Target, a CHAD domain-containing protein from Salinicoccus: MTDVKIILAKRAGKVGQSYKDFINNPFQEKTVHKLRVDCRKLRGIMNLLKKTMYKEDYEKLNQELKTIALMLSDLREIDVLIGLCDATAKRHPDMSDHFQEMFFYLNDERLKKMKQSLEDMEKENSESKVEDVISRIEKLEFKQDYRAAADMAAFLHVRMEKKYQKLIAAYDVIELKDYEHVHEVRKDAKKLRFGARYLGKLTELDHKAISKEAKKIQDEFGAVTDHHVNAAMLEDYADAADDEAIGHLFLKISNLEWSK

Starting binder, a nanobody: QVQLQESGGGLVQAGGSLRLSCAASGRTDGIVYMGWFRQAPGTEREFVAAISWRGGSTYYADSVKGRFTISIDKAKNTVYLQMNSLKPEDTAVYYCAARALSSGYRTDDYWGQGTQVTVSS

The predicted pose of the binder on its target:
């Protein structure tokens, strides 16, 4: 009981600090990424604990964290795109004479998406949502059946083992050409990796081995699904670009992603 | 590769105005945007305002909207921050910042030395 609540409070504190860091410097991709990741980690931990939490507490916390993360989605997307394009320009410097203009365009678009995220956060009272997440976790009580440390540990042991066996079974039968199924298994691997990382010490499982194997599956499937997602994203940016040369450059980069 | 020099700080009464300037020199052809951050004692540095160098779009922290105006003079490679209706809470060291493309199209951040603004009640 106390150990799980200590873990949750620490993660909620990280969300609080990441939110402050983002507001203080929204120009850095690092602050955007960290805030989204800290929200995702806390939501993932809470999802493992869902049955142990009263419904009202789980749903309120999950919705507040989801709302904060969603307001950064477009901003994170363009930060990922800028990184991808930078890596491509390094590997293929002769691909185009228009890289510099593309990066000016992308950085101006990033400023627009940053402005939208900041406006959305003000409209949604995001500072109050962050404070509410921290306060609710400080006051959190688990359902009676899970209040004793041994009962919580037994629950987590069974839940993690089931998720691990489900992941391995799915991995053993999957075909890499089935991109939708690969994407789902990768999401399951990511959840198990973080669950084992943050809650695994409360179980008798070899949580380090589970986390390592989940990471291996996540990484193996990531390259395939990321290239697909990246290529589609580049096509969307090509369609949106006013400058024909920049649009063509986005399409050239998209074609490289498809060929990977 | 970009050097930034702030000027215009000082002491002013609450309700007063100041105009900060920041001149950029060096390899300025890659500048994407310029802006201002501030840091009061015992606090973290915080965003104040920014302006897109090529597009001219402006961005403001909520705490300064309607009171501060950022502008540029491209011929002088200079960004300005007009600060009106100043409050004691605006007391801070104000840092000019620029983000610029470098070789390999990564962006790098450049900072000035800072200029003190003190708003007395």
């Amino acid at each position: 009981m106390t150990d799980v609540k200590i873990i949750l409070a620490k993660r909620a504190g990280k969300v609080g600090q990441s939110y402050k860091d983002f507001i203080n410097n929204p120009f850095q991709e690092k602050t955007v990424h960290k805030l989204r990741v800290d929200c995702r980690k806390l939501r993932g931990i809470m999802n493992l604990l869902k049955k142990t939490m009263y419904k009202e507490d789980y749903e309120k916390l999950n919705q507040e964290l989801k709302t904060i993360a969603l307001m950064l989605s477009d901003l994170r997307e363009i930060d990922v795109l800028i990184g991808l394009c930078d890596a491509t320009a390094k590997r293929h410097p002769d691909m185009s004479d228009h890289f510099q203009e593309m990066f000016f365009y992308l950085n101006d678009e990033r400023l627009k998406k940053m402005k939208q995220s900041l406006e959305d956060m003000e409209k949604e009272n995001s500072e109050s949502k962050v404070e509410d997440v921290i306060s609710r976790i400080e006051k959190l009580e688990f359902k009676q059946d899970y209040r004793a440390a041994a009962d919580m540990a037994a629950f987590l042991h069974v839940r993690m083992e089931k998720k691990y066996q489900k992941l391995i079974a799915a991995y053993d039968v999957i075909e890499l050409k089935d991109y939708e199924h690969v994407h789902e298994v990768r999401k399951d691997a990511k959840k198990l990796r973080f669950g084992a990382r943050y809650l695994g010490k409360l179980t008798e499982l070899d949580h380090k081995a589970i986390s390592k194997e989940a990471k291996k599956i996540q990484d193996e499937f990531g390259a395939v699904t990321d290239h697909h997602v990246n290529a589609a994203m580049l096509e969307d940016y090509a369609d949106a670009a006013d400058d024909e040369a920049i649009g063509h450059l986005f399409l050239k980069i998209s074609n490289l992603e498809w060929s990977k | 590769q970009v050097q930034l020099q702030e000027s215009g700080g000082g002491l002013v009464q609450a309700g007063g105005s100041l105009r900060l300037s920041c001149a950029a020199s060096g390899r300025t052809d890659g500048i994407v945007y310029m802006g201002w951050f501030r840091q009061a004692p015992g606090t973290e540095r915080e965003f104040v305002a920014a302006i897109s160098w090529r597009g001219g779009s402006t961005y403001y922290a909520d705490s300064v909207k309607g009171r501060f105006t950022i502008s540029i003079d491209k011929a002088k490679n200079t960004v300005y921050l007009q600060m009106n209706s100043l409050k004691p809470e605006d007391t801070a060291v104000y840092y000019c910042a620029a983000r610029a493309l470098s070789s390999g199209y990564r962006t790098d951040d450049y900072w000035g030395q800072g200029t003190q603004v003190t708003v007395s009640s």

The site is a mostly helical surface with a loop at target residues 25 to 28. The binder's framework meets that loop, CDR2 lies along target residues 101 to 115, and CDR3 reaches target Asp86, Phe99, Phe103 and Phe104. Numbering runs sequentially along each chain, without an antibody scheme.

All structures, and all verdicts on binding, are computed rather than measured. Each mutant changes the binder and is compared with the parent sequence, the best design so far.

How would binding shift if the binder took on p.Tyr33Ser/p.Thr107Gln/p.Asp109Asn? It is predicted to weaken. In CDR1, Ser33 gives up the tyrosine's packing on target Phe27 and only grazes Leu111. In CDR3, Gln107 gains a hydrogen bond to target Asn107, while position 109 stays peripheral. No single change can be blamed.

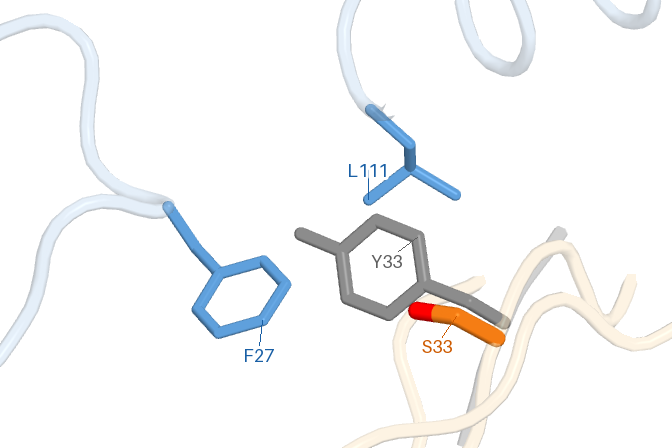
p.Tyr33Ser near target Phe27 and Leu111, with the old side chain gray, the new one orange and target residues blue. The close-ups each come from a single predicted structure, whose polar contacts are dashed; the description keeps to bonds found in a majority of the models.

Does p.Leu101Trp/p.Gly104Asn/p.Tyr105Asn bring stronger binding than the parent sequence? No, modelled binding weakens. Binder Tyr105 rests against target Ala89, Phe99, Gln100 and Phe103, a largely nonpolar patch that small, polar asparagine probably covers poorly. Trp101 trades target Phe104 for Gln100, and Asn104 finds no lasting partner.

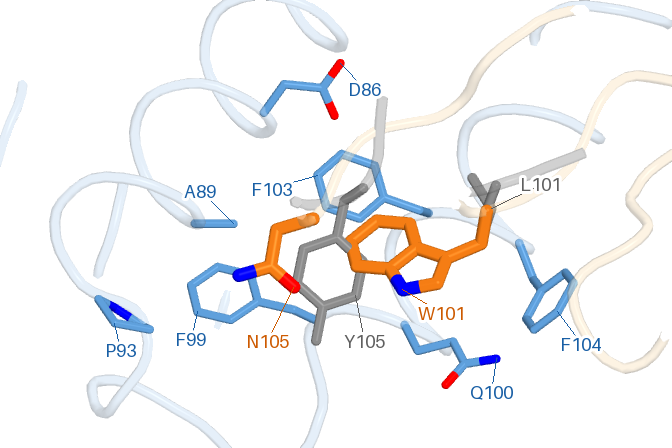
p.Tyr105Asn and p.Leu101Trp near target Phe99, Phe103 and Phe104.

Does p.Ser52Asn/p.Arg54Val/p.Thr58Arg reduce affinity? Yes, predicted affinity falls. Among these CDR2 changes, Asn52 keeps the hydrogen bond to target Asp108, and Arg58 makes no stable contact. Val54 loses the arginine's salt bridge to target Glu101 and most of its packing on Phe104, a plausible cost.

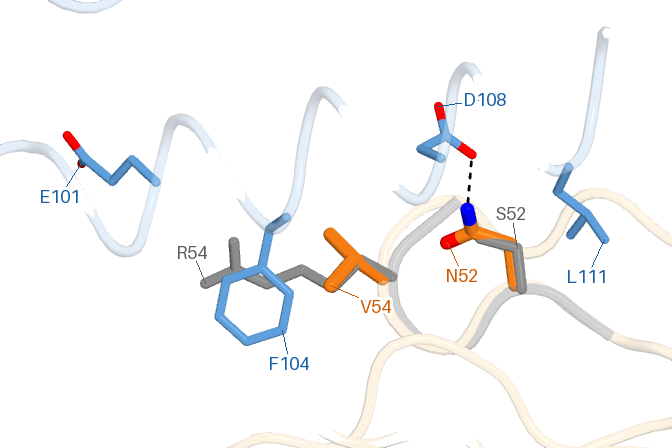
p.Ser52Asn and p.Arg54Val near target Glu101, Phe104 and Asp108.

Does p.Ser52Asn/p.Arg54Lys/p.Tyr105Gln help or hurt? It hurts, by prediction. Binder Asn52 still bonds to target Asp108 and adds packing on Leu111, but Lys54, despite its positive charge, keeps neither of the arginine's contacts. Gln105 leaves the nonpolar patch and merely brushes target Asp86.

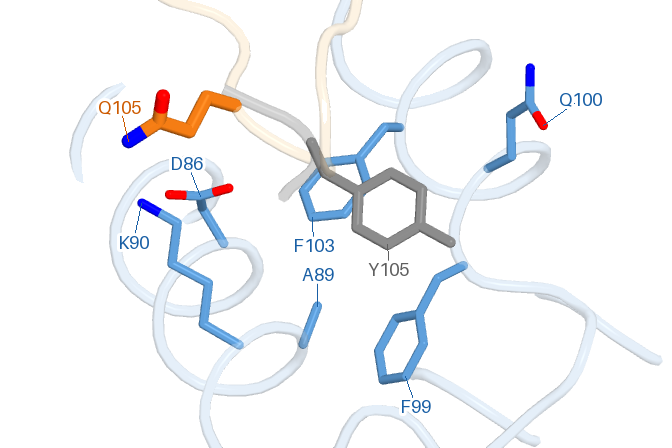
p.Tyr105Gln near target Asp86, Phe99 and Phe103.

Is p.Tyr33Lys/p.Tyr105Gln/p.Arg106Pro neutral for binding? No, it is predicted to be severely detrimental. The mutant has no reliable docked structure, so its contacts cannot be read. It removes two packing tyrosines, and proline lacks the backbone NH that binder Arg106 may use in bonding to target Asp86.

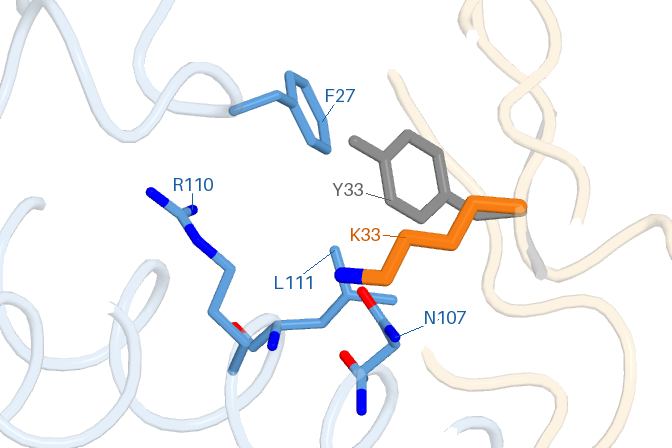
p.Tyr33Lys, laid onto the parent's pose, near target Phe27 and Leu111.

What would p.Leu101Tyr/p.Gly104Tyr/p.Asp109Tyr do to binding? It is expected to weaken it greatly. Yet all three CDR3 tyrosines gain contacts: Tyr101 hydrogen-bonds to the backbone of target Gln100 and Phe104, Tyr104 lies against target Phe99, and Tyr109 bonds to the backbone of target Phe27. The contacts do not explain the loss.

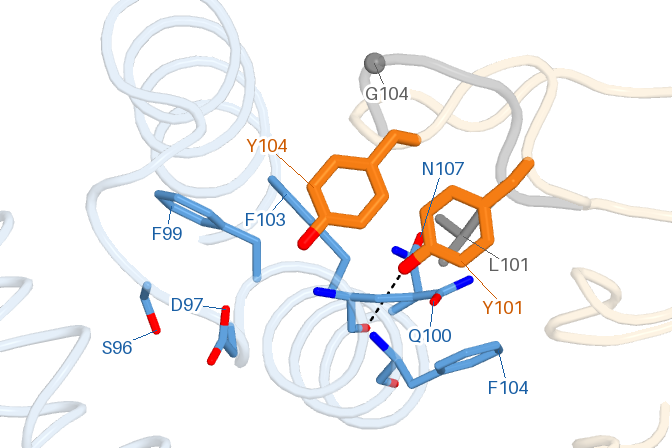
p.Leu101Tyr and p.Gly104Tyr near target Phe99, Gln100, Phe103 and Phe104.

Does p.Ala50Gln/p.Leu101Glu/p.Tyr105Asn bind more strongly than the parent sequence? No, computed binding is far weaker, and the placement is uncertain. In the parent, binder Ala50 touches target Phe27, while Leu101 and Tyr105 share target Phe103. Polar or charged replacements probably suit these aromatic surfaces badly.

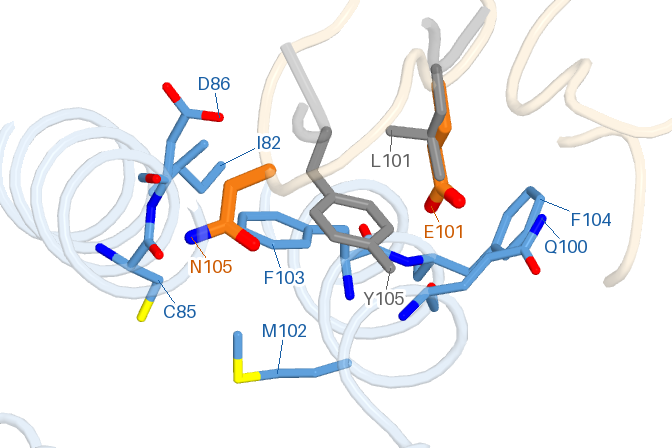
p.Tyr105Asn and p.Leu101Glu, laid onto the parent's pose, near target Phe103 and Phe104.

Does p.Gly55Asp lower affinity? No, predicted affinity holds about steady, and the parent stays. In CDR2, the glycine grazes target Asp108, whereas the aspartate grazes Lys112. Binder Arg54 switches its salt bridge from target Glu101 to Asp108, and binder Ser52 loses its hydrogen bond.

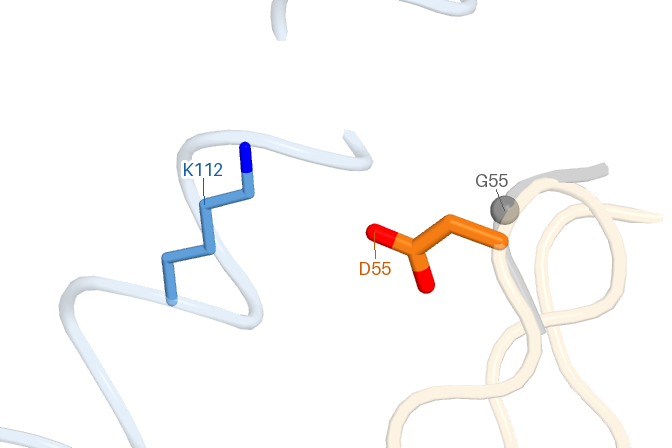
p.Gly55Asp beside target Lys112.

Does p.Val32Ile/p.Ser103Thr/p.Arg106Glu help or hurt? It is predicted to help, and this mutant becomes the parent sequence. Binder Arg106 sits near the like-charged target Lys90; glutamate forms a salt bridge there, although it loses the backbone bond to target Asp86 and brings negative charge near it. Ile32 keeps the valine's packing on target Phe104 and Asn107, and position 103 still has no steady partner. The charge reversal is a plausible cause, but is not isolated.

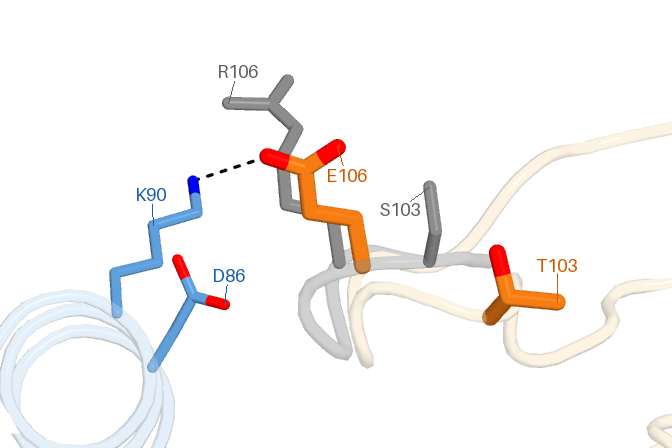
p.Arg106Glu and p.Ser103Thr with target Asp86 and Lys90.

Is p.Thr58Ser/p.Leu101Tyr/p.Tyr105Trp a neutral combination? No, the prediction is strongly unfavorable. The binder shifts on the target: Trp105 moves from target Phe99 toward Gly83 and Asp86, Tyr101 only skims target Phe103 and Phe104, and Ser58 loses a faint contact with target Lys115. The larger rings may not fit the original arrangement.

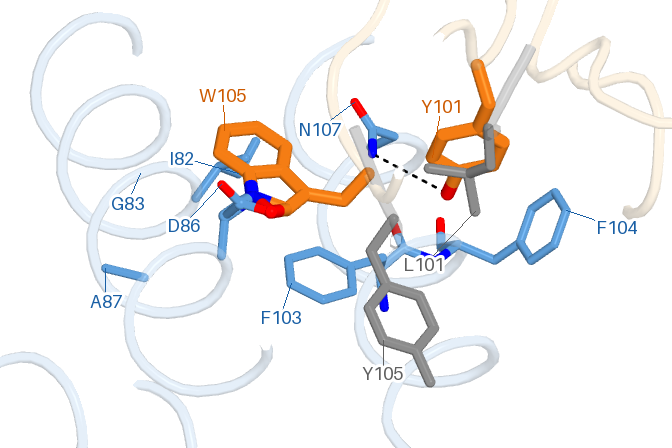
p.Tyr105Trp and p.Leu101Tyr near target Gly83, Asp86, Phe103 and Phe104.

How would binding respond to p.Arg54Tyr/p.Leu101Gln/p.Tyr105Ser? It is predicted to weaken sharply. Binder Tyr54 stays on target Phe104 but cannot form the salt bridge. Gln101 and Ser105 retain only target Phe103 from their former packing, and a new hydrogen bond from Ser105 to target Asp86 apparently cannot compensate.

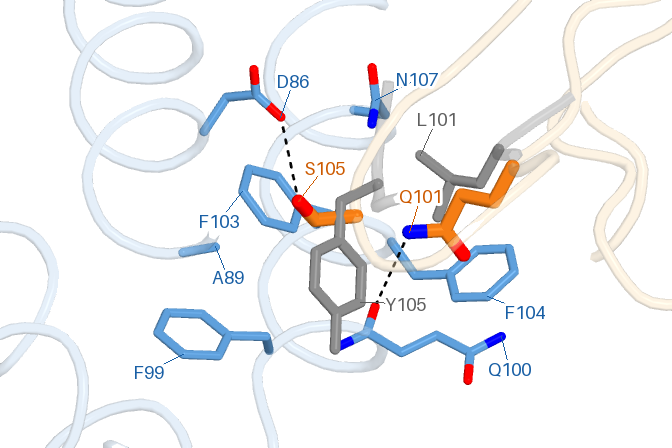
p.Tyr105Ser and p.Leu101Gln near target Asp86, Phe103 and Phe104.

Does p.Tyr59Thr bring stronger binding than the parent sequence? Yes, modelled binding strengthens, and the change is carried forward. This smaller CDR2 side chain releases target Leu111 but keeps Met114 and Lys115, while the backbone of binder Thr58 gains a hydrogen bond to Lys115. Less bulk may let the strand settle against the helix.

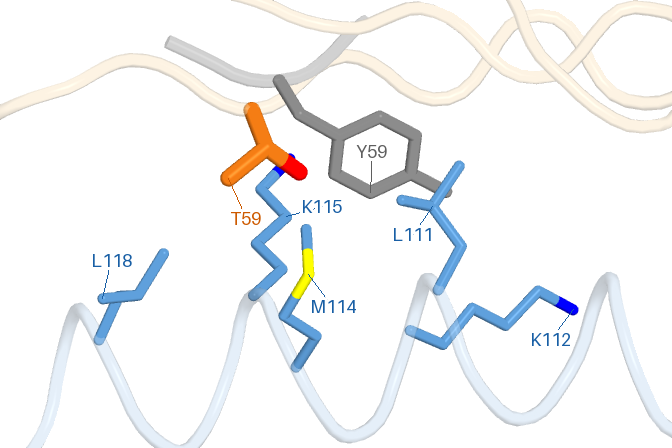
p.Tyr59Thr near target Leu111, Met114 and Lys115.

Does p.Gly55Leu reduce affinity? No, computed affinity is about level, so the parent stays. Leucine rests on target Asp108, which glycine only grazes. As with aspartate here, binder Ser52 loses its hydrogen bond and Arg54 swaps target Glu101 for Asp108, so gains and losses may cancel.

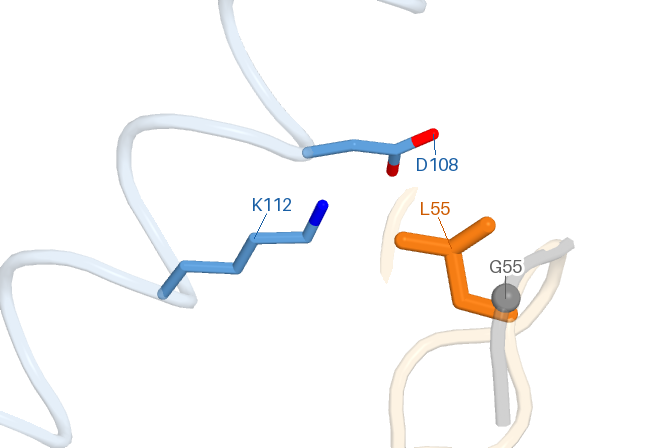
p.Gly55Leu near target Asp108 and Lys112.

Does p.Tyr33Gly help or hurt? Neither, by prediction, and it is not kept. Glycine gives up the ring's packing on target Phe27 and most contact with Leu111. The ring thus seems dispensable here, so its removal alone may not explain the earlier losses.

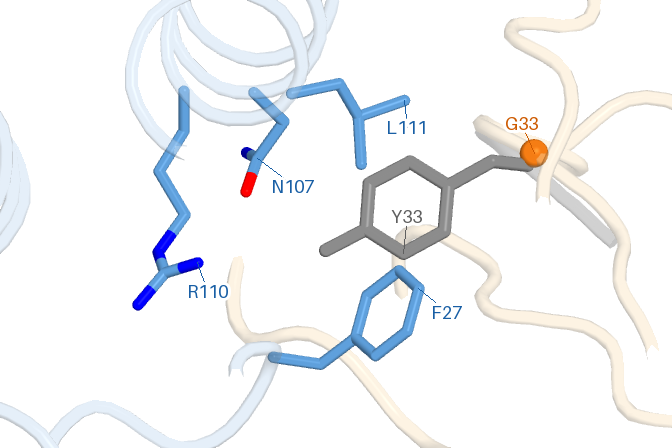
p.Tyr33Gly near target Phe27 and Leu111.

Is p.Tyr105Phe neutral for binding? Yes, it is predicted to be roughly neutral, and the parent is retained. Phenylalanine loses target Ala89 but still covers Phe99, Gln100 and Phe103, suggesting that the hydroxyl contributes little.

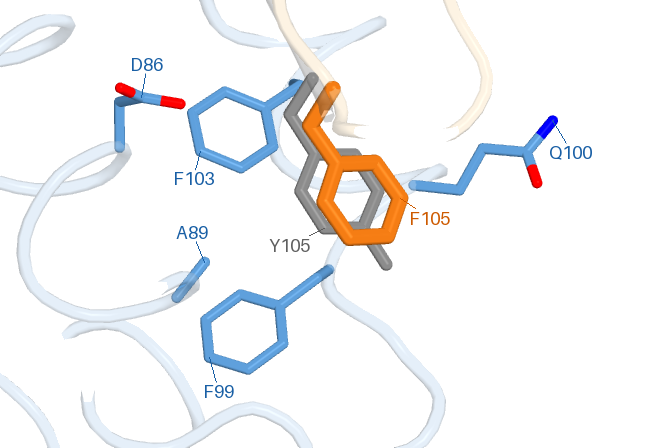
p.Tyr105Phe near target Ala89, Phe99, Gln100 and Phe103.

How would binding shift with p.Arg99Ile/p.Leu101Phe/p.Tyr105Val? Little movement is predicted, and the parent stands. Binder Ile99 touches target Phe27 without the arginine's backbone hydrogen bond, while binder Tyr33 gains bonds to target Asn107. Phe101 and Val105 together cover target Phe99, Gln100, Phe103 and Phe104, so another nonpolar pair can apparently serve.

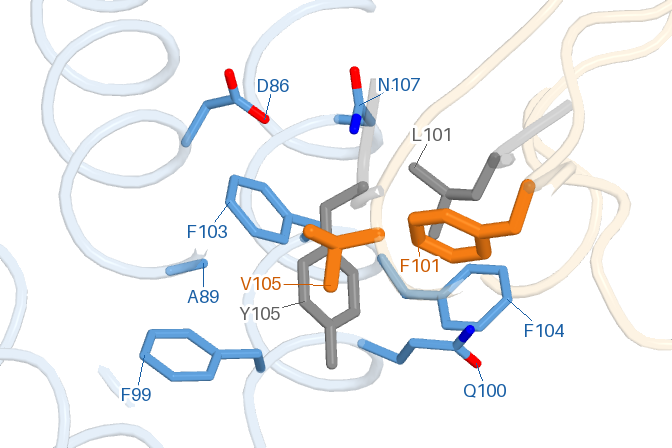
p.Tyr105Val and p.Leu101Phe near target Phe99, Phe103 and Phe104.

Does p.Arg99Lys bind more strongly than the parent sequence? No, modelled binding roughly matches it, and the change is dropped. This CDR3 lysine loses the arginine's hydrogen bond and most of its packing at target Phe27, so neither appears essential.

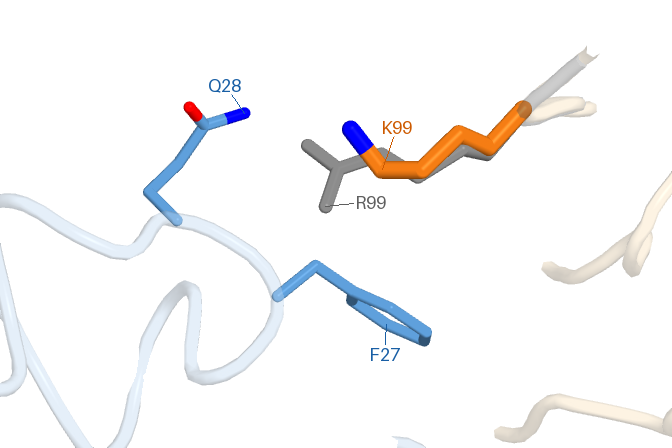
p.Arg99Lys near target Phe27 and Gln28.

The best design carries p.Val32Ile/p.Tyr59Thr/p.Ser103Thr/p.Arg106Glu. It is predicted to bind far better than the start, with a confidently modelled interface.

Final sequence: QVQLQESGGGLVQAGGSLRLSCAASGRTDGIIYMGWFRQAPGTEREFVAAISWRGGSTTYADSVKGRFTISIDKAKNTVYLQMNSLKPEDTAVYYCAARALSTGYETDDYWGQGTQVTVSS

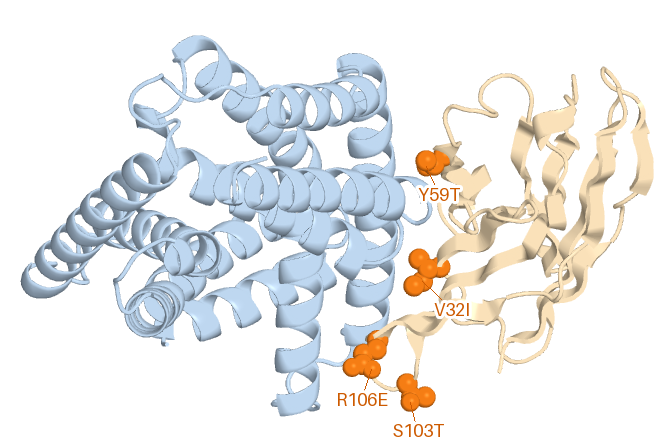
The final complex, with the target pale blue, the binder pale orange and side chains differing from the start as orange spheres.

The predictions favor nonpolar cover over target Phe99, Phe103 and Phe104: leucine at binder position 101 with tyrosine or phenylalanine at 105, or possibly phenylalanine paired with valine. They also favor binder Arg54 within reach of target Glu101 or Asp108, compact threonine at 59 against target Met114 and Lys115, and probably glutamate at 106 facing target Lys90. Binder Phe37, Phe47 and Ala50 surround target Phe27 in the final model, though their individual worth is untested. Binder positions 33, 55 and 99 tolerate the single changes tried.

The predictions discourage polar side chains at binder positions 101 and 105, tryptophan at either, tyrosine at 101, and replacing Arg54, although each appears only alongside other changes. Extra contacts alone do not ensure better predicted binding.